# Design review: a minibinder against a Pseudomonas type III effector

The target is a type III effector from Pseudomonas.

Target sequence: MRQEDIAPYANARFTPNYGAPTYEVAQQASGEIHGGWSVKNNAINNKKFPFISLKRNPPVEEEKSVGDKFHISVNPKDMPKAFEIISRLINAEESPLNSWKATDTSRVDPRDTRISLGAQFTLYPKPDRADGTYSPEYMGKTQALITTIEQELQAAGIGQSDNKPASDVSAPQWHYASYRNEFRSDREGSPSQSASLKEEPFFKLMSSAQ

Starting binder sequence: DYEKKEKEYAKMSDKELLAKLKEFRKKYRAMYGEGGSSSSASSGNFSPEEKEEFEKELQPFMEFMMEVSDALTVNN

Folding the sequences together gives this model.
């Protein structure tokens, strides 16, 4: 799959979902539906899992990860504003994503700087085909979503993070977003790992300019 | 079956989960080779049945780890 195969879909537009929760509402959520998405703060009952989970409702059954994920990293002072922007875009009807999570920074162990300062948002692209591959439409829409999130965060003056995950690779045009494949990478990162991640077909397509 | 495995993983410590992740990555590389690209079944030393059985075990663990791995800590 090449850039020209996804280009017809890479100009997708996302109507902000104003039914998405605010960060404060999401921090108290117990599985309520907001604008077509289930919102559950797992941190309320499980300190080991300090994440607000957001999932499309009704649930998409039998999605299988192939390890690809994005992180979005913001200055911690801007977390509530960033959450509002990101949730409205990811939760849009046009969005290719069905699942994502955000750190509850009020309930995280402050010693865990990875999730409190760098990996505050995790996005879960998952193959839309039964054979475990992504369609060109899915890839193009996902690229468009990342571009739109980047543009909207910049337009709102959201601060960048000084603590982007060491495990991830990024692109020159991504100020907040970063990427790893969970199954082929370690949390610690290394120059060798970064070189391998930059060769991932998914990353090459997503990080292509335009 | 999948729900049962998720409950089992949720009871494991961070150290146990990270050790299991390392084990699965080693098996994954053995099954699909370095680089991690899926290849045709004819390119490996494993039958299609062996790959299918491994994937049935691997997939529920992989889904769990996608959710939790960023929060795990390796304490010294």
């Amino acid at each position: 799959m090449r850039q020209e195969d996804i280009a017809p879909y890479a100009n997708a537009r996302f109507t902000p979902n104003y039914g998405a929760p605010t960060y404060e509402v999401a921090q108290q959520a117990s599985g309520e539906i907001h604008g077509g998405w289930s919102v559950k703060n797992n941190a309320i009952n499980n300190k080991k899992f300090p994440f607000i989970s957001l999932k499309r409702n009704p649930p998409v059954e039998e999605e299988k990860s192939v390890g690809d994920k994005f992180h979005i990293s913001v200055n911690p002072k801007d977390m509530p504003k960033a959450f509002e922007i990101i949730s409205r875009l990811i939760n849009a009807e046009e969005s290719p994503l069905n699942s994502w999570k955000a750190t509850d920074t009020s309930r995280v162990d402050p010693r865990d700087t990875r999730i409190s300062l760098g990996a505050q948002f995790t996005l879960y692209p998952k193959p839309d085909r039964a054979d475990g591959t992504y369609s060109p439409e899915y890839m193009g829409k996902t690229q468009a979503l990342i571009t739109t999130i980047e543009q909207e965060l910049q337009a709102a003056g959201i601060g960048q993070s000084d603590n982007k995950p060491a495990s991830d690779v990024s692109a020159p045009q991504w100020h907040y977003a970063s990427y790893r494949n969970e199954f082929r990478s370690d949390r610690e990162g290394s120059p060798s790992q970064s070189a391998s991640l930059k060769e991932e077909p998914f990353f090459k397509l997503m990080s292509s300019a335009q | 079956d999948y729900e049962k495995k998720e409950k089992e993983y949720a009871k494991m410590s961070d150290k146990e989960l990270l050790a299991k992740l390392k084990e699965f990555r080693k098996k994954y590389r053995a099954m699909y080779g370095e680089g991690g690209s899926s290849s045709s079944a004819s390119s490996g030393n494993f039958s299609p049945e062996e790959k299918e059985e491994f994937e049935k075990e691997l997939q529920p663990f992989m889904e769990f780890m996608m959710e939790v791995s960023d929060a795990l800590t390796v304490n010294n």

Every structure and outcome here is a computed prediction, not a laboratory measurement.

## 1. D70R

Binder loop residue D70 forms salt bridges with target K69 and R114 and a hydrogen bond with target H71. According to the structural model, D70R greatly decreases binding. The mutant cannot be placed reliably, but an arginine among these basic side chains is probably repelled. The starting sequence remains the working design.

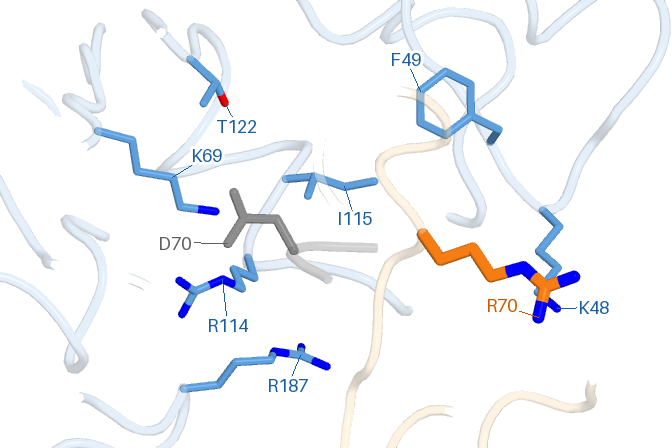
D70R overlaid on the earlier pose, with the old side chain gray, the new one orange and target residues, including K69, R114 and R187, blue. Throughout, dashed lines are the polar contacts of just the one model drawn; the discussion ignores those that don't recur across predictions.

## 2. G35P

G35, in a binder loop, has no stable contact with the target. G35P is predicted to favor binding. The proline rests against target S196, E199 and E200, while binder R29 and L58 gain packing on target R184 and F183, respectively. Some hydrogen bonds are lost elsewhere, but the ring likely compensates by adding surface and stiffening the loop. G35P enters the working design.

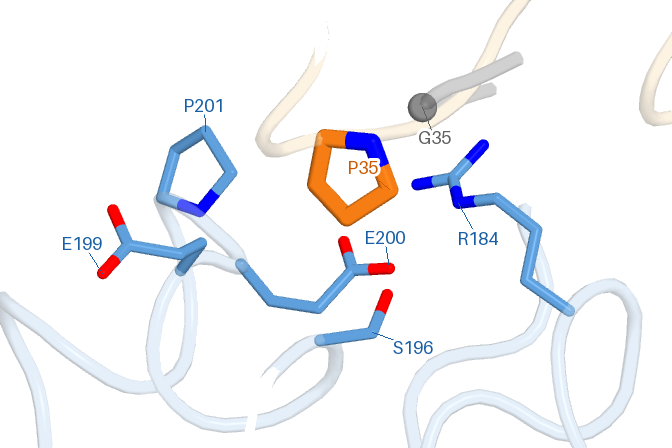
G35P beside target S196, E199 and E200.

## 3. N75D

N75, in the binder's tail, makes no lasting target contact. For N75D, the predicted effect on binding is neutral. The aspartate finds no partner either, which probably explains why the added charge matters so little. It is not carried forward.

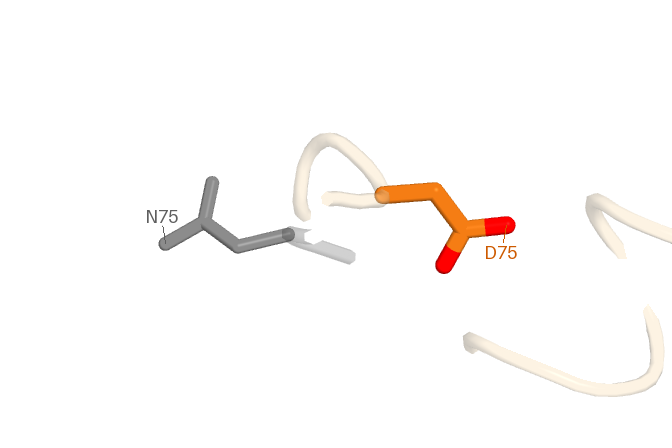
N75D, with no target residue near enough to show.

## 4. E34K and M62R

Binder loop residue E34 grazes target R184 and S196, and M62 in helix 4 packs against target E182 and F183. With E34K and M62R in place, the modelled binding is far worse than the working design's. The pose shifts, although K34 still skims R184 and R62 still meets F183. Arginine may suit that aromatic contact poorly, or K34 may be repelled by R184. Both substitutions are dropped.

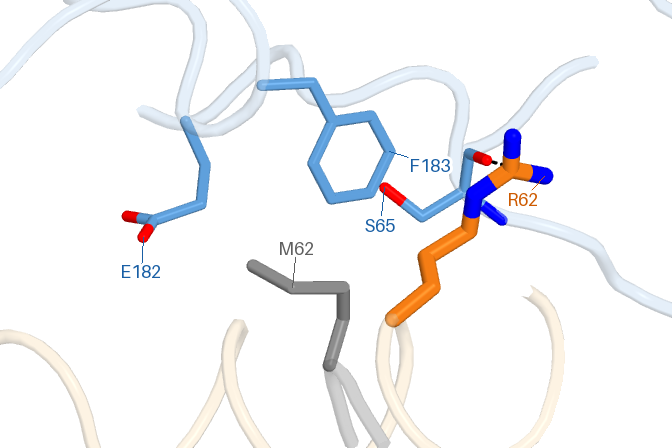
M62R with target S65, E182 and F183.

## 5. E67D and D70I

E67, in binder helix 4, hydrogen-bonds to target N42 and lies against F49. Binder D70 now pairs with target R114 and R187, close to the target's acidic D112. Together, E67D and D70I are predicted to leave binding about as it is. D67 keeps the F49 contact, while I70 only brushes R187. Relief from repulsion by D112 may offset the lost salt bridges. Neither substitution is kept.

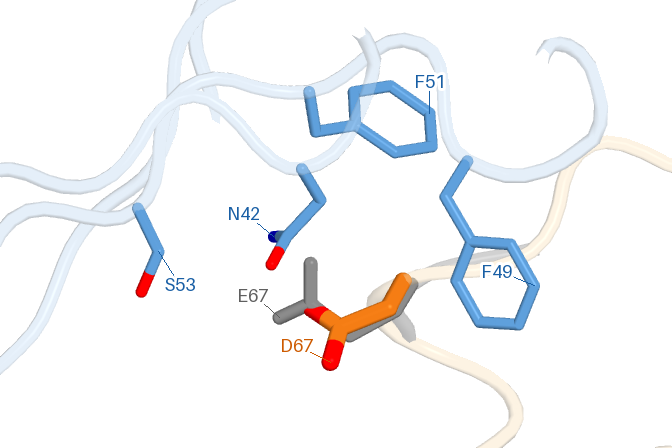
E67D with target N42, F49, F51 and S53.

## 6. G33Q

Binder loop residue G33 makes marginal contact with target R184. The G33Q mutant is expected to bind less strongly. Q33 has no steady partner, and binder R29 loses its packing and hydrogen bond to R184. Glycine may permit a loop shape that glutamine disfavors, so the working design keeps G33.

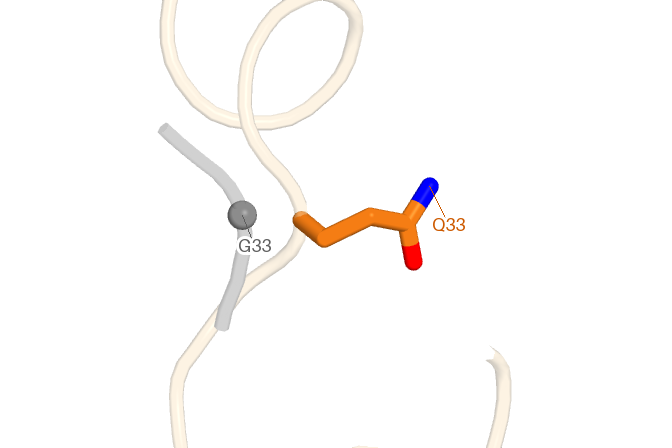
G33Q, with no target residue within drawing range.

## 7. A71R

A71, in the binder's tail, lightly contacts target D112. According to the structural model, A71R sharply decreases binding. No dependable pose emerges, so contacts cannot explain the result. A long, positive side chain may be hard to accommodate near target K47, K48 and R187. The alanine stays.

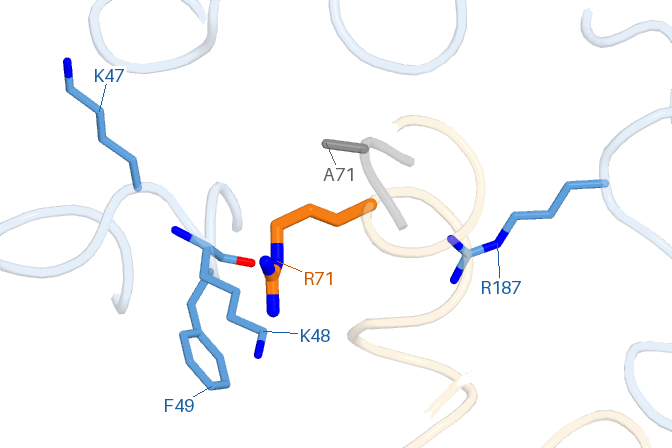
A71R overlaid on the earlier pose, near target K47, K48, F49 and R187.

## 8. Y28D and G36N

Y28, in binder helix 2, packs against target F183 and R184, and binder loop residue G36 grazes target E199. Y28D with G36N is predicted to disfavor binding. Neither new residue holds a contact, the pose shifts, and binder R29 lets go of R184. Loss of the aromatic ring is a plausible cause, though G36N may contribute. The pair is set aside.

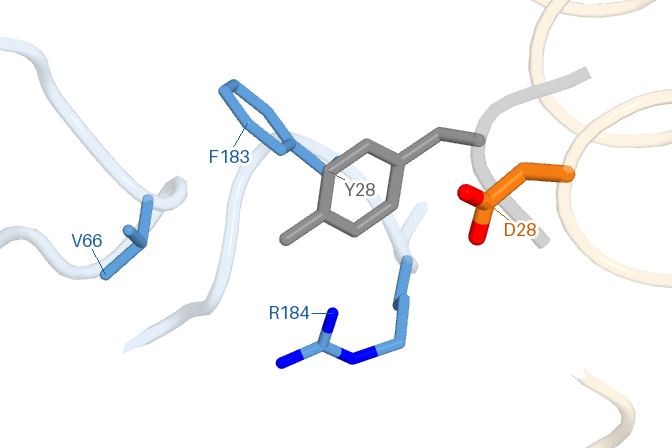
Y28D with target V66, F183 and R184.

## 9. Y28D and E52K

This mutant again replaces binder Y28, the partner of target F183 and R184, along with E52 in helix 4, which just reaches target K64. For Y28D with E52K, the computed call on binding is unfavorable. Both positions lose contact, and the pose moves again. The similar result with different accompanying substitutions points toward Y28D, without isolating it. The working design is unchanged.

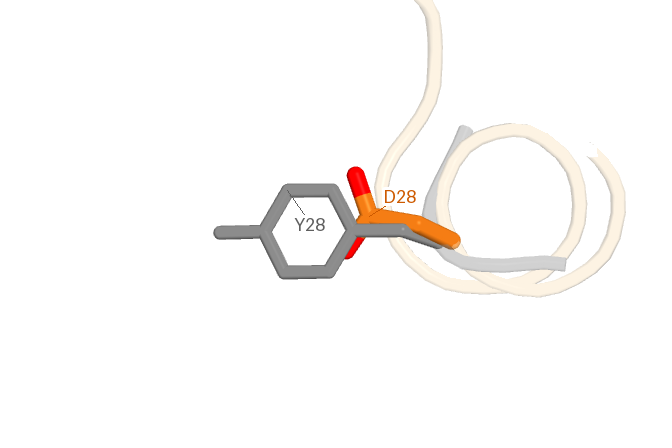
Y28D with the old binder overlaid on the new pose and no target residue close enough to draw.

## 10. E67Q and V74P

Binder E67 touches target N42 and F49, while V74 in the binder's tail has no regular partner. With E67Q and V74P in place, the target is predicted to be engaged better than by the working design. Q67 retains only the F49 contact, and P74 remains free. Binder M66, A71 and L72 gain packing on target E182, D109 and K48, respectively. Proline may organize the tail, or removing the charge may help seat the helix end; the two effects cannot be separated. Both substitutions join the working design.

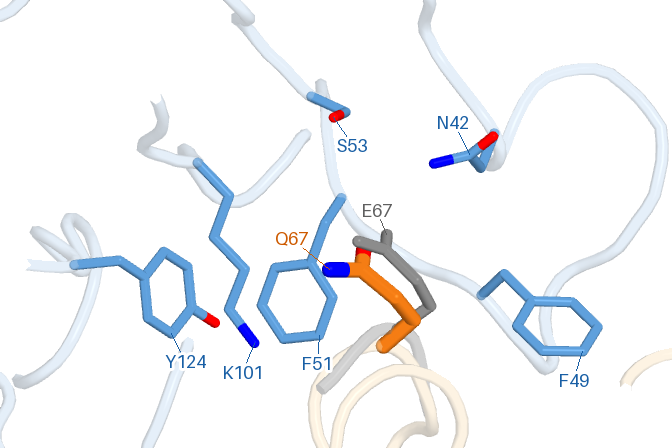
E67Q among target N42, F49, K101 and Y124.

## 11. F64L and Q67Y

F64 and Q67, in binder helix 4, both lean on target F49. The predicted effect of F64L with Q67Y is to weaken binding greatly. L64 loses the contact, and Y67 lies against target K101 and Y124 in a shifted pose. Giving up both original contacts with F49 probably costs more than the tyrosine recovers. Neither substitution is retained.

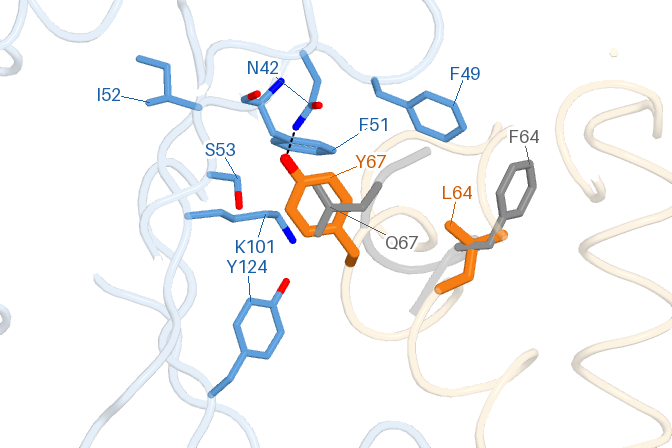
Q67Y and F64L with target F49, K101 and Y124.

## 12. F64V and M66F

Binder F64 contacts target F49. M66, on the same helix, packs against target Y124 and E182 and hydrogen-bonds through its backbone to target K101. The mutant carrying F64V and M66F is expected to bind much less strongly. V64 no longer reaches F49. F66 keeps Y124 and K101 but trades E182 for target S53, K55, S99 and W100. Lost aromatic packing at binder position 64 or rigid bulk at 66 could be responsible, and both substitutions are discarded.

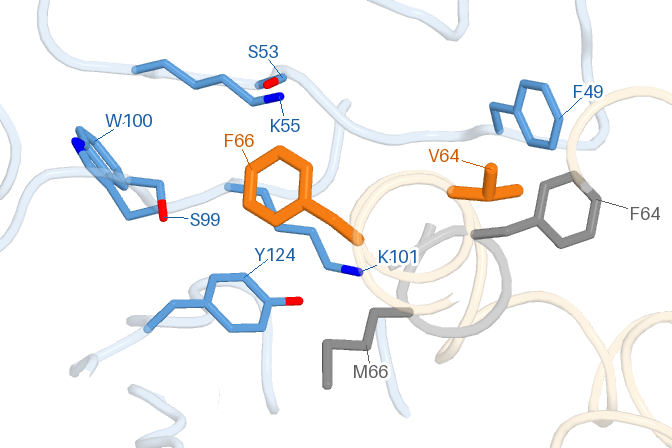
M66F and F64V with target F49, S53, W100 and Y124.

## 13. Q67N and S69K

Binder Q67 rests on target F49. S69, in the following loop, pairs backbone to backbone with target K48, packs against P50 and hydrogen-bonds to D112. According to the structural model, Q67N with S69K decreases binding substantially. N67 merely brushes target N42 and S53, the new lysine scarcely reaches K48, and neighboring tail residues lose contacts. Lysine may be too large for the serine's place, and asparagine may fit F49 poorly. The working design keeps Q67 and S69.

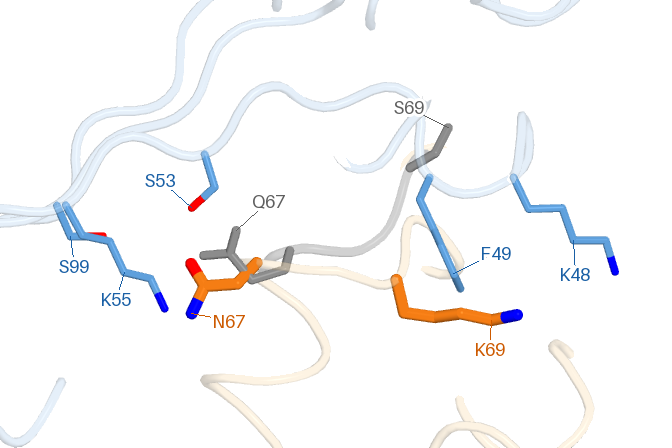
S69K and Q67N near target K48, F49 and S53, with the old binder overlaid on the new pose.

## 14. P35K and L58F

Binder P35 sits against target S196, E199 and E200, and L58 in binder helix 4 meets target F183. Within the binding region, P35K with L58F is predicted to strongly disfavor binding. F58 still contacts F183, but K35 only grazes target R184 and pairs with neither glutamate. Losing the proline's fit likely contributes, and the larger F58 may disturb nearby packing. Neither is adopted.

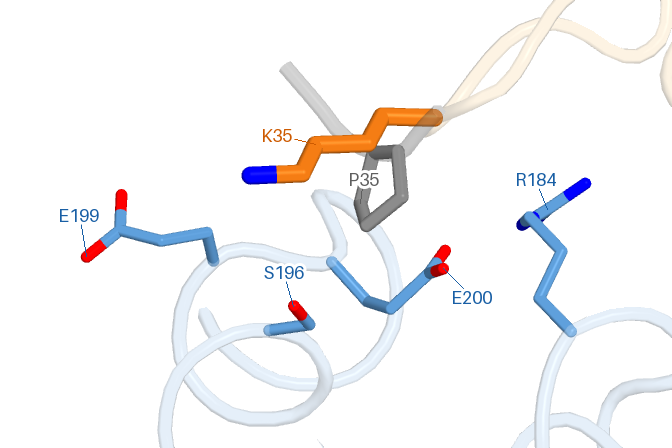
P35K with target R184, S196, E199 and E200.

## 15. L58F and M66Y

Binder L58 touches target F183, and binder M66 contacts target K101, Y124 and E182. For L58F with M66Y, the computed call on binding is highly unfavorable. Those contacts survive, and Y66 adds a hydrogen bond to target S65. However, binder R25, Y28 and R29 lose polar links to target E182, V66 and R184, respectively. Extra bulk on helix 4 may unseat helix 2, though neither substitution is tested alone. The working design stands.

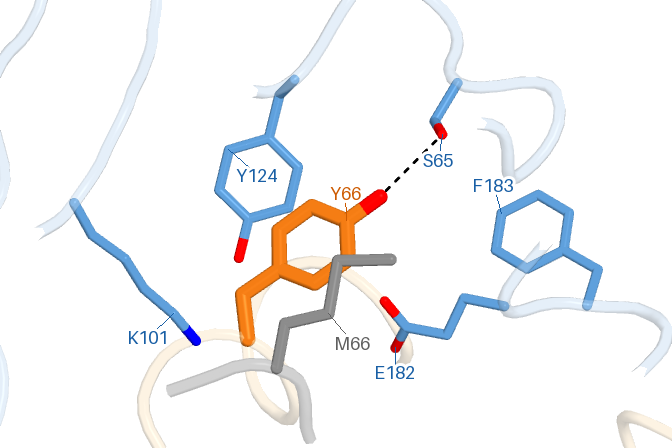
M66Y with target S65, K101, Y124 and E182.

## 16. Y32E and M62E

Y32, in binder helix 2, skims target R184, while binder M62 packs against target E182 and F183. With Y32E and M62E in place, predicted engagement is far worse than the working design's. The pose is too uncertain to interpret. Glutamate at 62 could be repelled by E182, and this result and mutant 4 both fit a preference for an uncharged side chain there, although each includes a second substitution. Both changes are dropped.

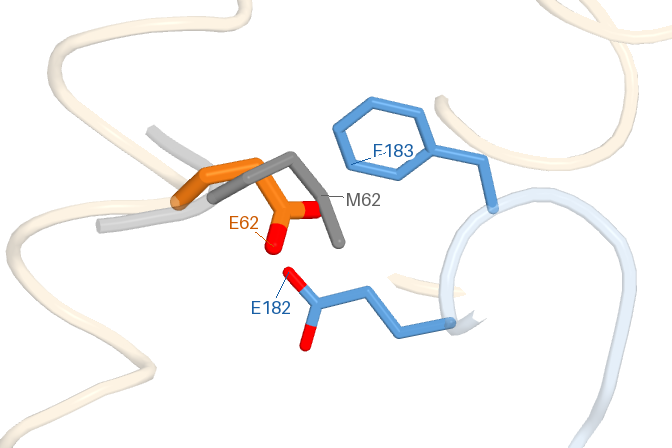
M62E beside target E182 and F183.

## 17. Q59A

Q59, in binder helix 4, lies along target K64 and hydrogen-bonds to the backbone of target S65. What Q59A does to modelled binding is weaken it severely. Alanine makes neither contact, and binder P35 also slips off target E199 and E200. A new salt bridge from binder E55 to target K64 does not compensate. The glutamine probably helps position the whole binder, and it is retained.

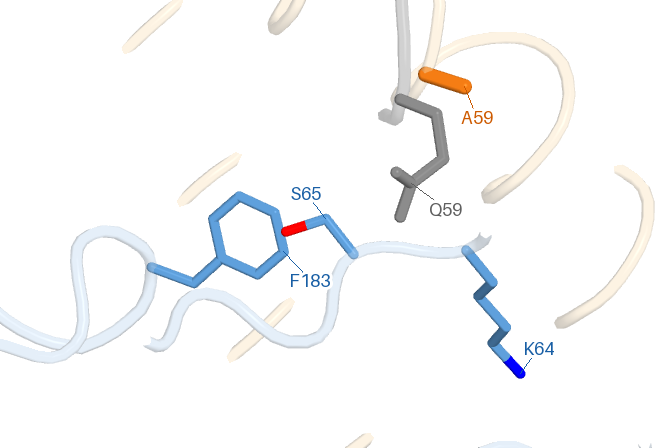
Q59A with target K64, S65 and F183.

## The resulting design

The best design is mutant 10, which carries G35P, E67Q and V74P and is predicted to bind far better than the start.

Final binder sequence: DYEKKEKEYAKMSDKELLAKLKEFRKKYRAMYGEPGSSSSASSGNFSPEEKEEFEKELQPFMEFMMQVSDALTPNN

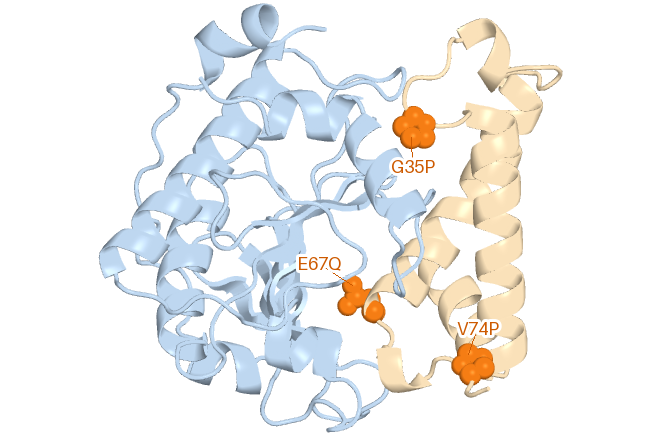
The final complex, with the target pale blue, the binder pale orange and the side chains of G35P, E67Q and V74P as orange spheres.

## What this target wants from a binder

The predictions favor a binder that gathers around target E182, F183 and R184. Helix 2 supplies aromatic Y28 and two arginines: R25 forms salt bridges with target E182 and D186, and R29 holds target R184. Helix 4 adds the nonaromatic, hydrophobic L58, M62 and M66, the last also reaching target Y124. At target F49, the favored binder partners are aromatic F64, neutral Q67 and hydrophobic V68, followed by small S69 and A71 near target D112.

Single substitutions give the clearest guidance. They favor proline at binder position 35 against target S196, E199 and E200, glycine at 33, and glutamine at 59 to reach the backbone of target S65. Binder Q67 and P74 are supported only as a pair. Position 75 tolerates an acid, and position 70 can do without one, at least alongside E67D.

The predictions argue against arginine at binder position 70 or 71, near the target's basic residues. With less certainty, because the substitutions come in pairs, they also argue against charge at 62, lysine at 69, aromatic bulk at 58, 66 or 67, and removal of the rings at 28 and 64.